Engineer: The target is a transcriptional regulator from Eubacteriales, possibly just one domain of it: MAECKCISEQPRIFKKDVDLLGSDKLNKMSSVANALSDPIRLQILYLLKQHEDICTCEFQELLDLSQSKVSYHLKILLDAGLINREVIANWRHYSLIDKNILEKIEKLMS

The starting binder is a nanobody, numbered sequentially along its chain: QVQLQESGGGLVQPGGSLRLSCAASGSISSIRFMGWYRQAPGKQRELVAAISSLGITKYADSVKGRFTISRDNAKNTVYLQMNSLKPEDTAVYYCTALSRREKRLYWGQGTQVTVSS

Structure prediction before any mutation:
């Protein structure tokens, strides 16, 4: 019943004529954006671009972070679908899913 | 296939030192880690030290500060310098190499280290 009033007074848009993104797609986009919003996680992605894969203990040394902090950040990236994990002989190896992810982020900055 | 050749084991008194060597040959281009495991009588094998292709090292808590792992890239050889040896370091020491491409851990034949008065 209530009519939306805007400065331009152009009430040509009705709710039934609007296309919305599905909630699954919105949640996925939000998860990815959240994963990318931390300098430590961006540094993890940068290291994985430079090297084919990196293990948990290597991240600890390269980033000077505790195992728990490294695992926290890696889980966020993993859950967002930005990195893969593979266990070989009890070593956890991580790698990028999209090797161009940092290039894509840089384009947002242009 | 990766072949691993260890050397440098032996008998030493407590407080002494030994240097283990392990040369890798064969299909070595995909090796991500090289290192050492050990097995004492009646115990399971345990990681002692490893060095990655990026030069990052990892040590068991029981050997930190006493053992040093290093690598000679020209010879495809890793070394384990073992200082301040204790009787509890007595074990068979196995050189290992982790191949990323083949997704497996290769093992040497083992070399005995005995620390005893």
């Amino acid at each position: 019943m209530a009519e939306c009033k805007c400065i331009s007074e152009q009430p040509r848009i009705f709710k039934k004529d609007v296309d919305l993104l599905g909630s699954d797609k919105l949640n996925k986009m939000s998860s990815v954006a959240n994963a990318l919003s931390d300098p430590i996680r961006l540094q993890i992605l940068y290291l994985l671009k430079q090297h084919e894969d990196i293990c948990t203990c290597e991240f600890q040394e390269l980033l000077d972070l505790s195992q728990s902090k490294v695992s926290y950040h890696l889980k966020i990236l993993l859950d967002a679908g930005l990195i893969n994990r593979e266990v070989i002989a009890n070593w956890r190896h991580y790698s990028l899913i999209d090797k161009n992810i940092l290039e894509k982020i840089e384009k947002l900055m242009s | 296939q990766v072949q691993l050749q260890e050397s440098g084991g032996g008998l030493v008194q407590p407080g002494g030192s030994l240097r283990l060597s392990c040369a890798a040959s064969g299909s070595i281009s995909s090796i991500r880690f090289m290192g050492w495991y050990r097995q004492a009588p009646g115990k399971q094998r345990e990681l002692v030290a490893a060095i990655s292709s990026l030069g990052i090292t990892k040590y068991a808590d029981s050997v930190k500060g006493r053992f040093t792992i290093s690598r000679d890239n020209a010879k495809n050889t890793v070394y384990l310098q073992m200082n301040s040896l204790k009787p509890e370091d007595t074990a068979v020491y196995y050189c290992t190499a982790l191949s990323r491409r083949e997704k497996r851990l290769y093992w040497g034949q083992g070399t005995q280290v005995t620390v005893s008065s």

Analyst: All the structures and outcomes here are model-based predictions, and none has been tested experimentally.

Engineer: What does I56V/K58Q/S99Y do?

Analyst: Predicted affinity increases, and this variant becomes the baseline. In CDR2, V56 still rests against the target's helical E58 and E61 but no longer reaches L62. Binder K58 only leaned on target W91, whereas Q58 hydrogen-bonds to it and also meets C57. Position 99 in CDR3 has no steady contact before or after. Elsewhere, binder F33 trades target E58 for H93, L98 leaves target W91, and R100 loses its salt bridge to target E86. The new hydrogen bond may help, but no swap can be credited individually.

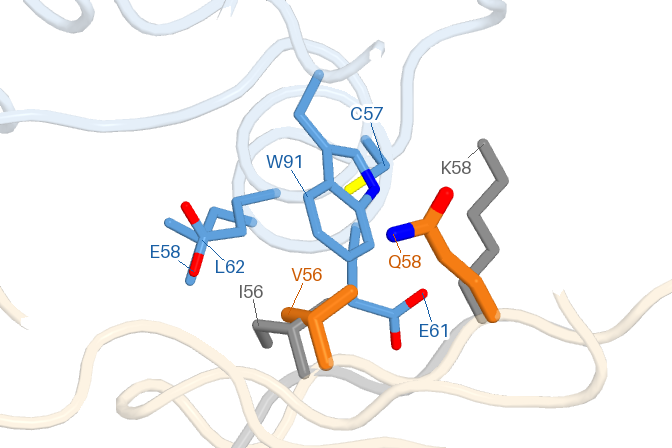
I56V and K58Q near target C57, E58, E61, L62 and W91, with old side chains gray, new ones orange and target residues blue. Each close-up shows one of several predicted models, with close polar atoms joined by dashes; a bond that most other predictions lack is treated as absent in the text.

Engineer: How about L54F, in CDR2?

Analyst: It is predicted to bind worse. Leucine lies against target H51 and E58, and phenylalanine keeps both while adding target I54 and L62. The extra contacts don't explain the drop, though a rigid ring may fit this spot less comfortably.

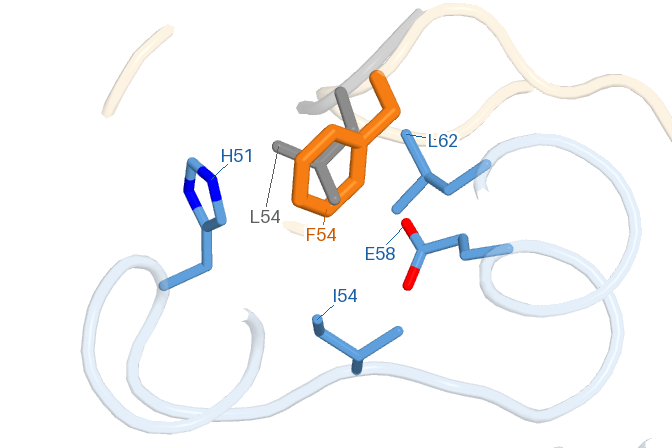
L54F with target H51, I54, E58 and L62.

Engineer: And L105D, in CDR3?

Analyst: The score is about level, so L105 stays. Either side chain touches A89 in a target loop, suggesting that this contact doesn't need a hydrophobic residue. Binder F33 and K103 lose packing against target H93 and E86 respectively, and Q58 loses its hydrogen bond to target W91, all at no evident net cost.

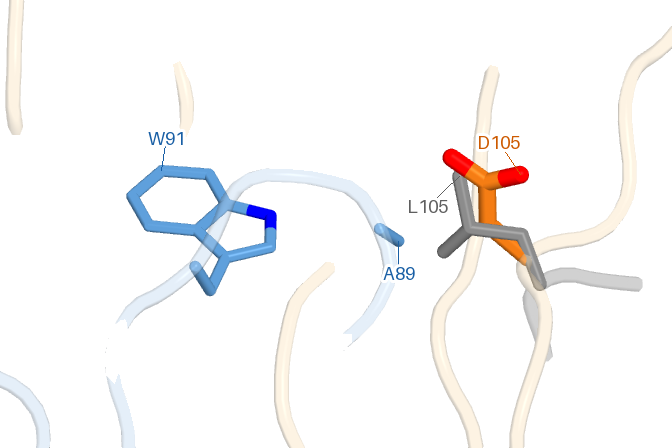
L105D beside target A89 and W91.

Engineer: What happens with V56P?

Analyst: Predicted affinity decreases. Proline touches target E58 and E61 as valine does, but nearby binder Q58 comes away from target C57. Proline restricts the backbone and lacks an amide hydrogen, so it may disturb the shape of CDR2.

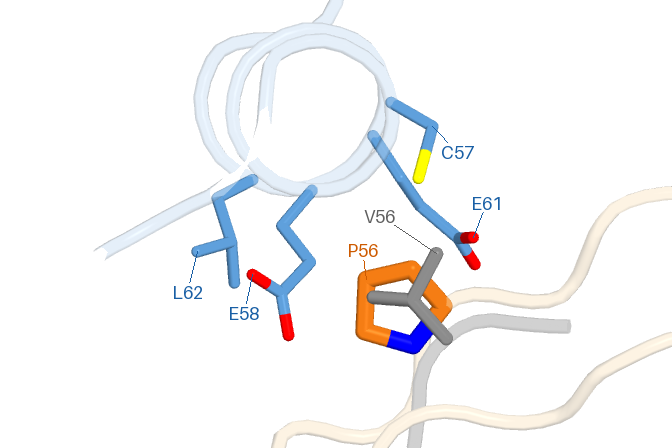
V56P with target C57, E58, E61 and L62.

Engineer: What about V56R at the same position?

Analyst: That variant is far inferior by the score. Valine's contacts with target E58 and E61 give way to a complex that can't be placed with confidence. Arginine might seem a natural partner for glutamates, but I infer that it is too large for a site so close to the helix.

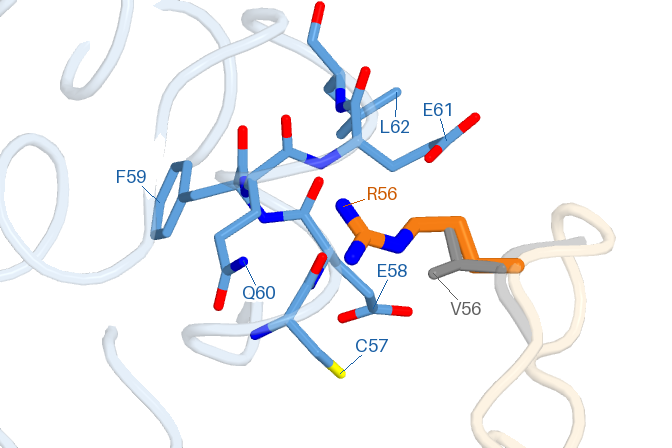
V56R, laid onto the earlier design's pose, near target residues C57 through L62.

Engineer: How does A50L/L54F/V56T fare?

Analyst: It is predicted to bind much worse, and no reliable binding arrangement emerges. In the baseline, these CDR2 residues cover target W91, H51, E58 and E61. L54F is unfavorable alone, and leucine at 50 could crowd the tryptophan, but the blame can't be divided.

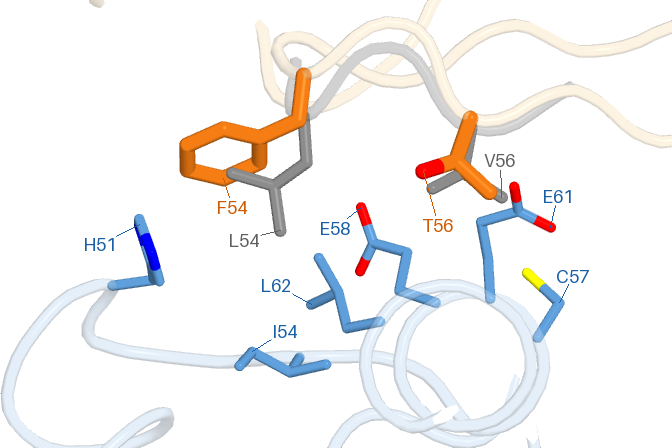
L54F and V56T, laid onto the earlier design's pose, near target H51, I54, E58, E61 and L62.

Engineer: What does S53D do in CDR2?

Analyst: It is superior by the score and joins the baseline. Serine only grazes target E58, and aspartate puts a negative charge near that glutamate, which would normally repel. Binder K103 picks up packing on target I88, while F33 loses target H93. These contacts don't clearly explain the gain.

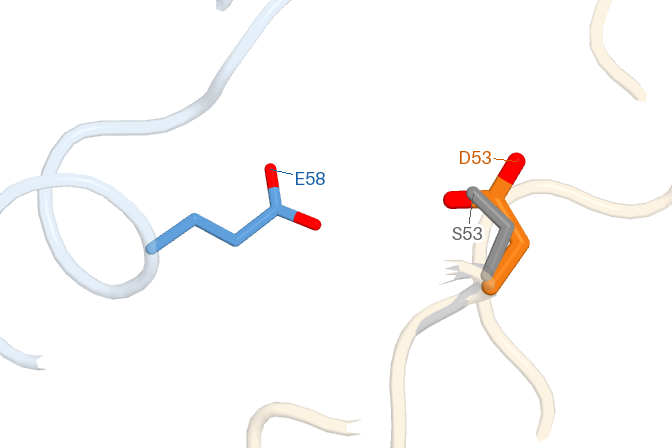
S53D next to target E58.

Engineer: And L54V?

Analyst: Predicted affinity decreases sharply. Leucine packs against target H51 and E58, but the shorter valine hardly reaches either, and binder F33 regaining target H93 doesn't compensate. Since phenylalanine also does worse, the site seems to want leucine's particular length and shape.

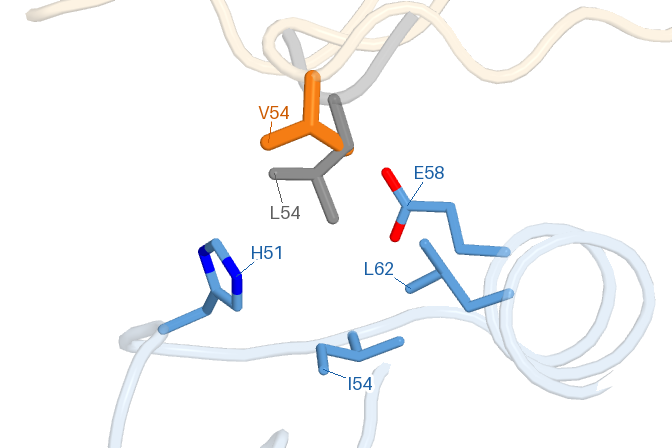
L54V with target H51, I54, E58 and L62.

Engineer: What comes of F33H, in CDR1?

Analyst: This variant is predicted to bind better, so it is the new baseline. Phenylalanine sits against target C55, C57 and W91. Histidine gives up the cysteines, keeps W91 and forms a hydrogen bond to H93 on the target's strand. A ring that can both pack and hydrogen-bond probably suits this partly polar patch.

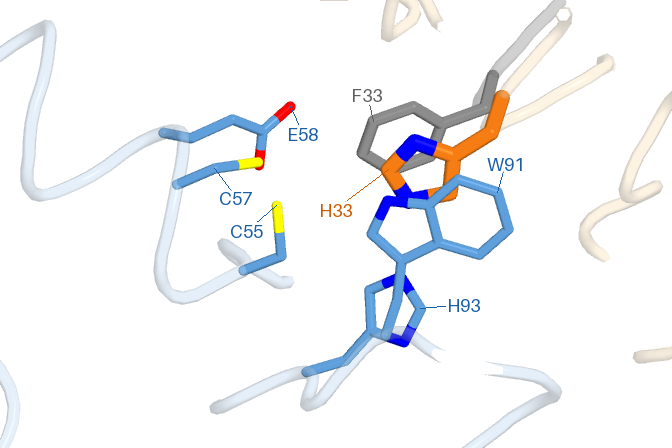
F33H among target C55, C57, E58, W91 and H93.

Engineer: What about Q58E on the binder?

Analyst: Predicted affinity is essentially unchanged, and Q58 is kept. Glutamate, like glutamine, rests on target C57 and hydrogen-bonds to W91. Their shared length and ability to accept a hydrogen bond appear to matter more than charge.

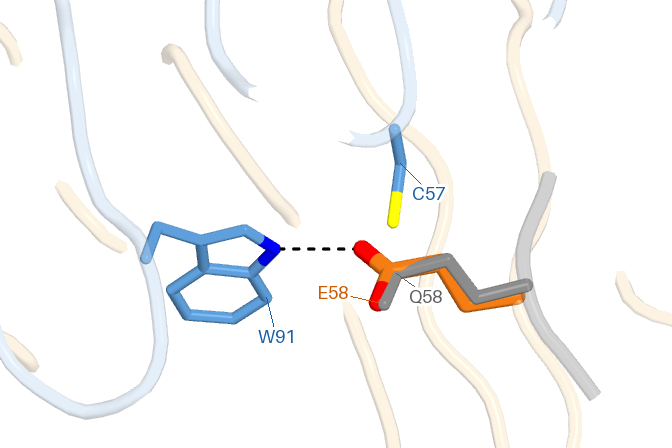
Binder Q58E with target C57 and W91.

Engineer: How does R32K/A50G/K103G turn out?

Analyst: It is far inferior by the score. In CDR1, K32 preserves arginine's salt bridges to target D53 and E58 and its hydrogen bond to the D53 backbone, and adds contact with H93. But G50 no longer supports target W91, and G103 in CDR3 loses the salt bridge to target E86 and most contact with I88. Binder Q58 leaves target C57 and W91, and framework Y37 loses a hydrogen bond to target N90. Binder R101 gains a salt bridge to target E52. Removing side chains plausibly hurts, though no swap is isolated.

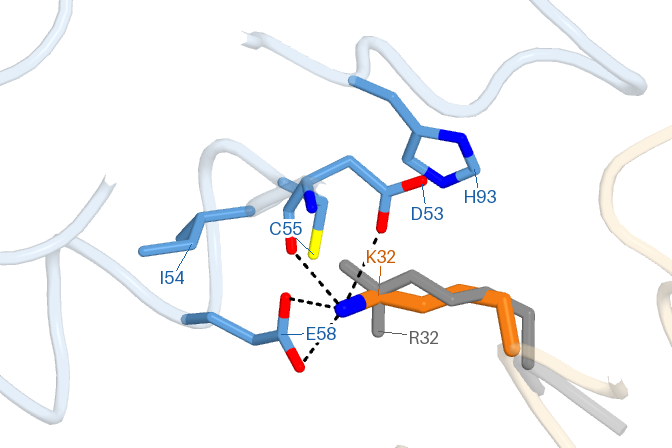
R32K near target D53, I54, C55, E58 and H93.

Engineer: And R100N, in CDR3?

Analyst: The variant is predicted to bind worse. Arginine forms salt bridges with E52 and D53 in an acidic target loop, while asparagine makes no lasting contact. It probably lacks both the reach and the charge.

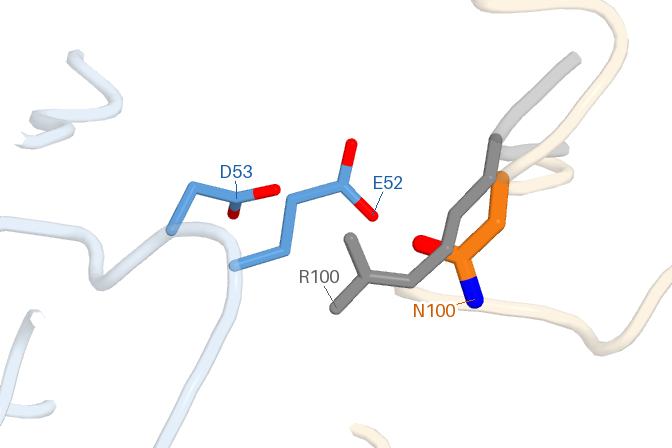
R100N with target E52 and D53.

Engineer: What does D53N/L54K/R100Y give?

Analyst: A large decrease in predicted affinity, with no dependable docked structure. The swaps remove the binder's negative charge near target E58, the leucine that packs on that glutamate, and the arginine that pairs with target E52 and D53. Any of these could contribute.

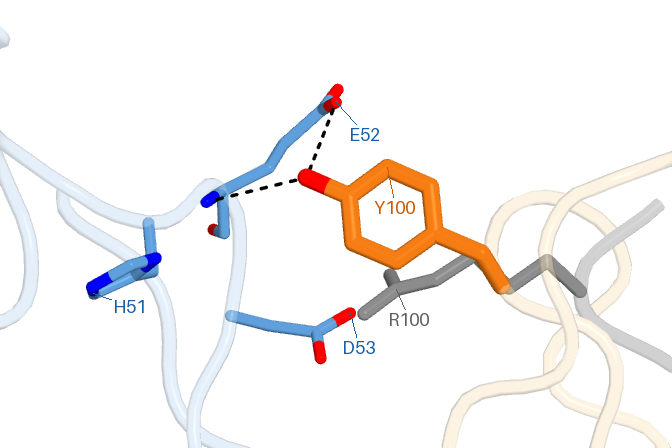
R100Y near target H51, E52 and D53.

Engineer: How about Q58M/L98Y/R100K?

Analyst: By the score, it is inferior. M58 packs on target C57, N90 and W91 but lacks glutamine's hydrogen bond. In CDR3, Y98 keeps target I88 and shifts from W91 to H93, and K100 touches target E52 without arginine's salt bridges. Binder H33 and S52 gain contacts with target W91, and L47 with N90, but K103 loses target E86 and I88. The lost charge pairs may outweigh the new packing, though the swaps can't be separated.

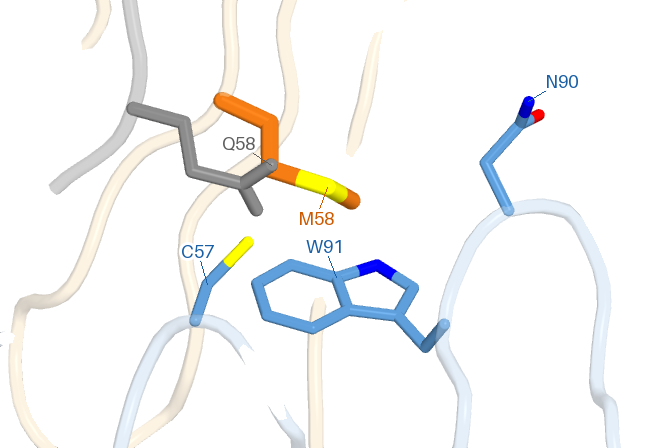
Q58M with target C57, N90 and W91.

Engineer: What happens with G55L, in CDR2?

Analyst: The score barely moves, and the baseline keeps glycine. Neither residue makes steady contact with the target, so the added side chain presumably has nothing to pack against.

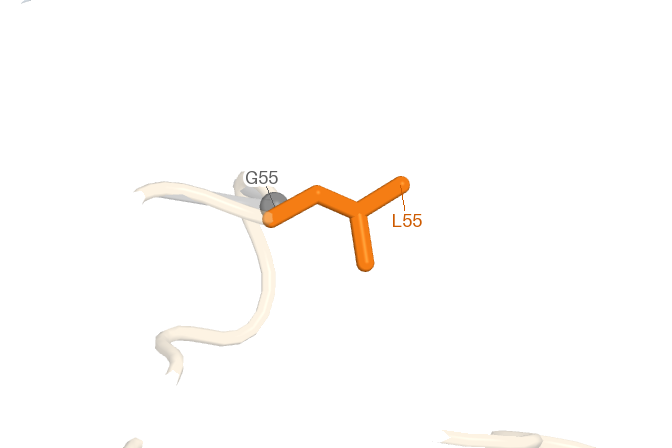
G55L, with no target residue close enough to be drawn.

Engineer: And R32K/L98F/L105I?

Analyst: It is predicted to bind much worse. K32 again holds target D53 and E58 and touches H93. F98 keeps target I88 but trades W91 for H93, and I105 only brushes target A89. Binder R100 adds packing on target E52, while Y37 loses its bond to target N90 and Q58 leaves target C57 and W91. Those same losses appear in the earlier R32K combination, which casts suspicion on lysine without proving it responsible.

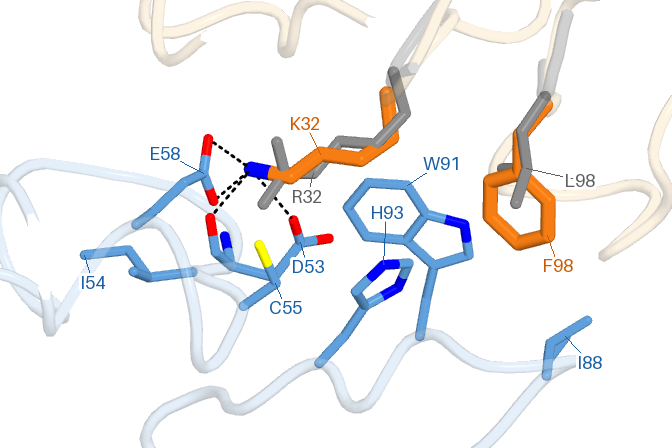
R32K and L98F near target D53, E58, I88, W91 and H93.

Engineer: What does R32L do alone?

Analyst: Predicted affinity decreases steeply, and the binder's placement becomes uncertain. Leucine can supply neither arginine's salt bridges to target D53 and E58 nor its side-chain hydrogen bond to the target backbone. That suggests R32 anchors the interface.

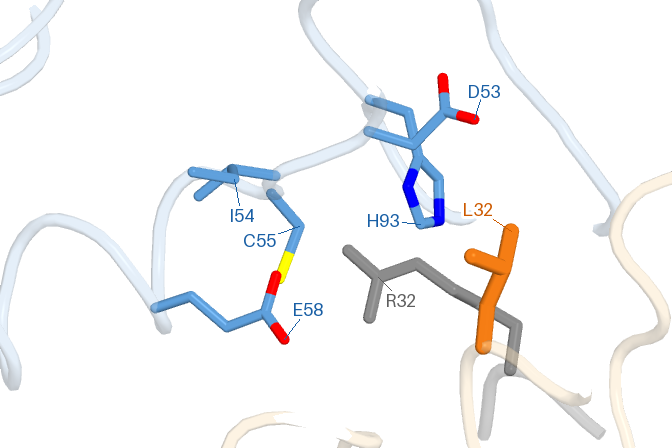
R32L with target D53, I54, C55, E58 and H93.

Engineer: And R100Y by itself?

Analyst: It is inferior by the score. Tyrosine scarcely touches target E52 and D53, where arginine forms salt bridges, and binder K103 loses packing on target E86. As with asparagine, a neutral side chain seems a poor match for this acidic loop.

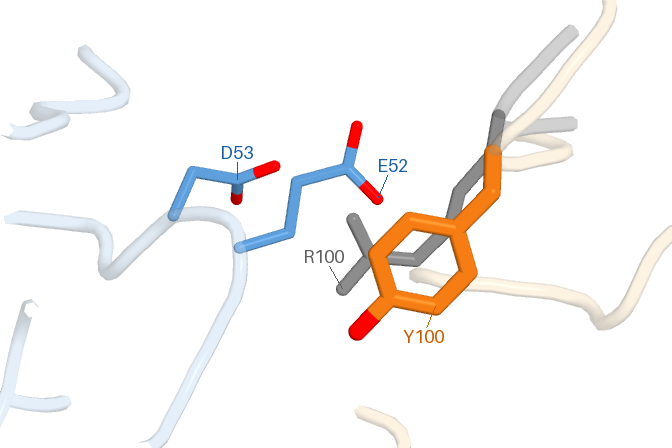
R100Y beside target E52 and D53.

Engineer: What about V56W?

Analyst: That variant is predicted to bind far worse. Tryptophan keeps target E58 but exchanges E61 for C57. Binder Q58 loses target C57 and S52 loses packing on target E58, although R100 gains some on target E52. The large ring probably displaces its neighbors, consistent with arginine's poor result here.

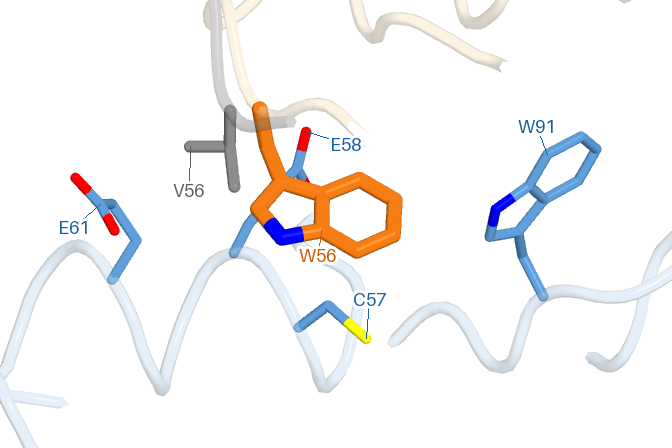
V56W among target C57, E58, E61 and W91.

Engineer: Which design comes out best overall?

Analyst: The one carrying F33H/S53D/I56V/K58Q/S99Y. It is far superior to the start by the score, and its interface is confidently predicted. Its sequence is: QVQLQESGGGLVQPGGSLRLSCAASGSISSIRHMGWYRQAPGKQRELVAAISDLGVTQYADSVKGRFTISRDNAKNTVYLQMNSLKPEDTAVYYCTALYRREKRLYWGQGTQVTVSS

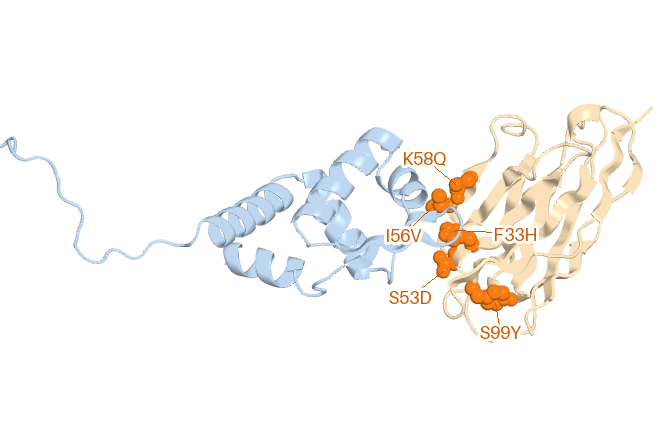
The final complex, with the target pale blue, the binder pale orange and side chains that differ from the start as orange spheres.

Engineer: So what does this target want from a binder?

Analyst: The predictions favor long, positive side chains facing its acidic residues. Binder R32 pairs with target D53 and E58, and R100 with target E52 and D53, and neutral replacements do worse at both. K103 pairs with target E86, though its contribution is never isolated.

Around target W91, they favor modest side chains that pack or hydrogen-bond: binder H33, which also bonds to target H93, along with A50, L98, and glutamine or glutamate at 58. Against target E58, they favor leucine at binder 54 and a compact residue such as valine at 56, with S52 providing a hydrogen bond. Aspartate at binder 53 is preferred to serine despite the neighboring negative charge. Binder positions 55 and 105 tolerate the swaps tried.

The predictions argue against bulk or proline at binder 56, valine or phenylalanine at 54, and removing the positive charge at 32 or 100. Even lysine is a doubtful substitute for those arginines, since every combination containing that swap is predicted to bind worse.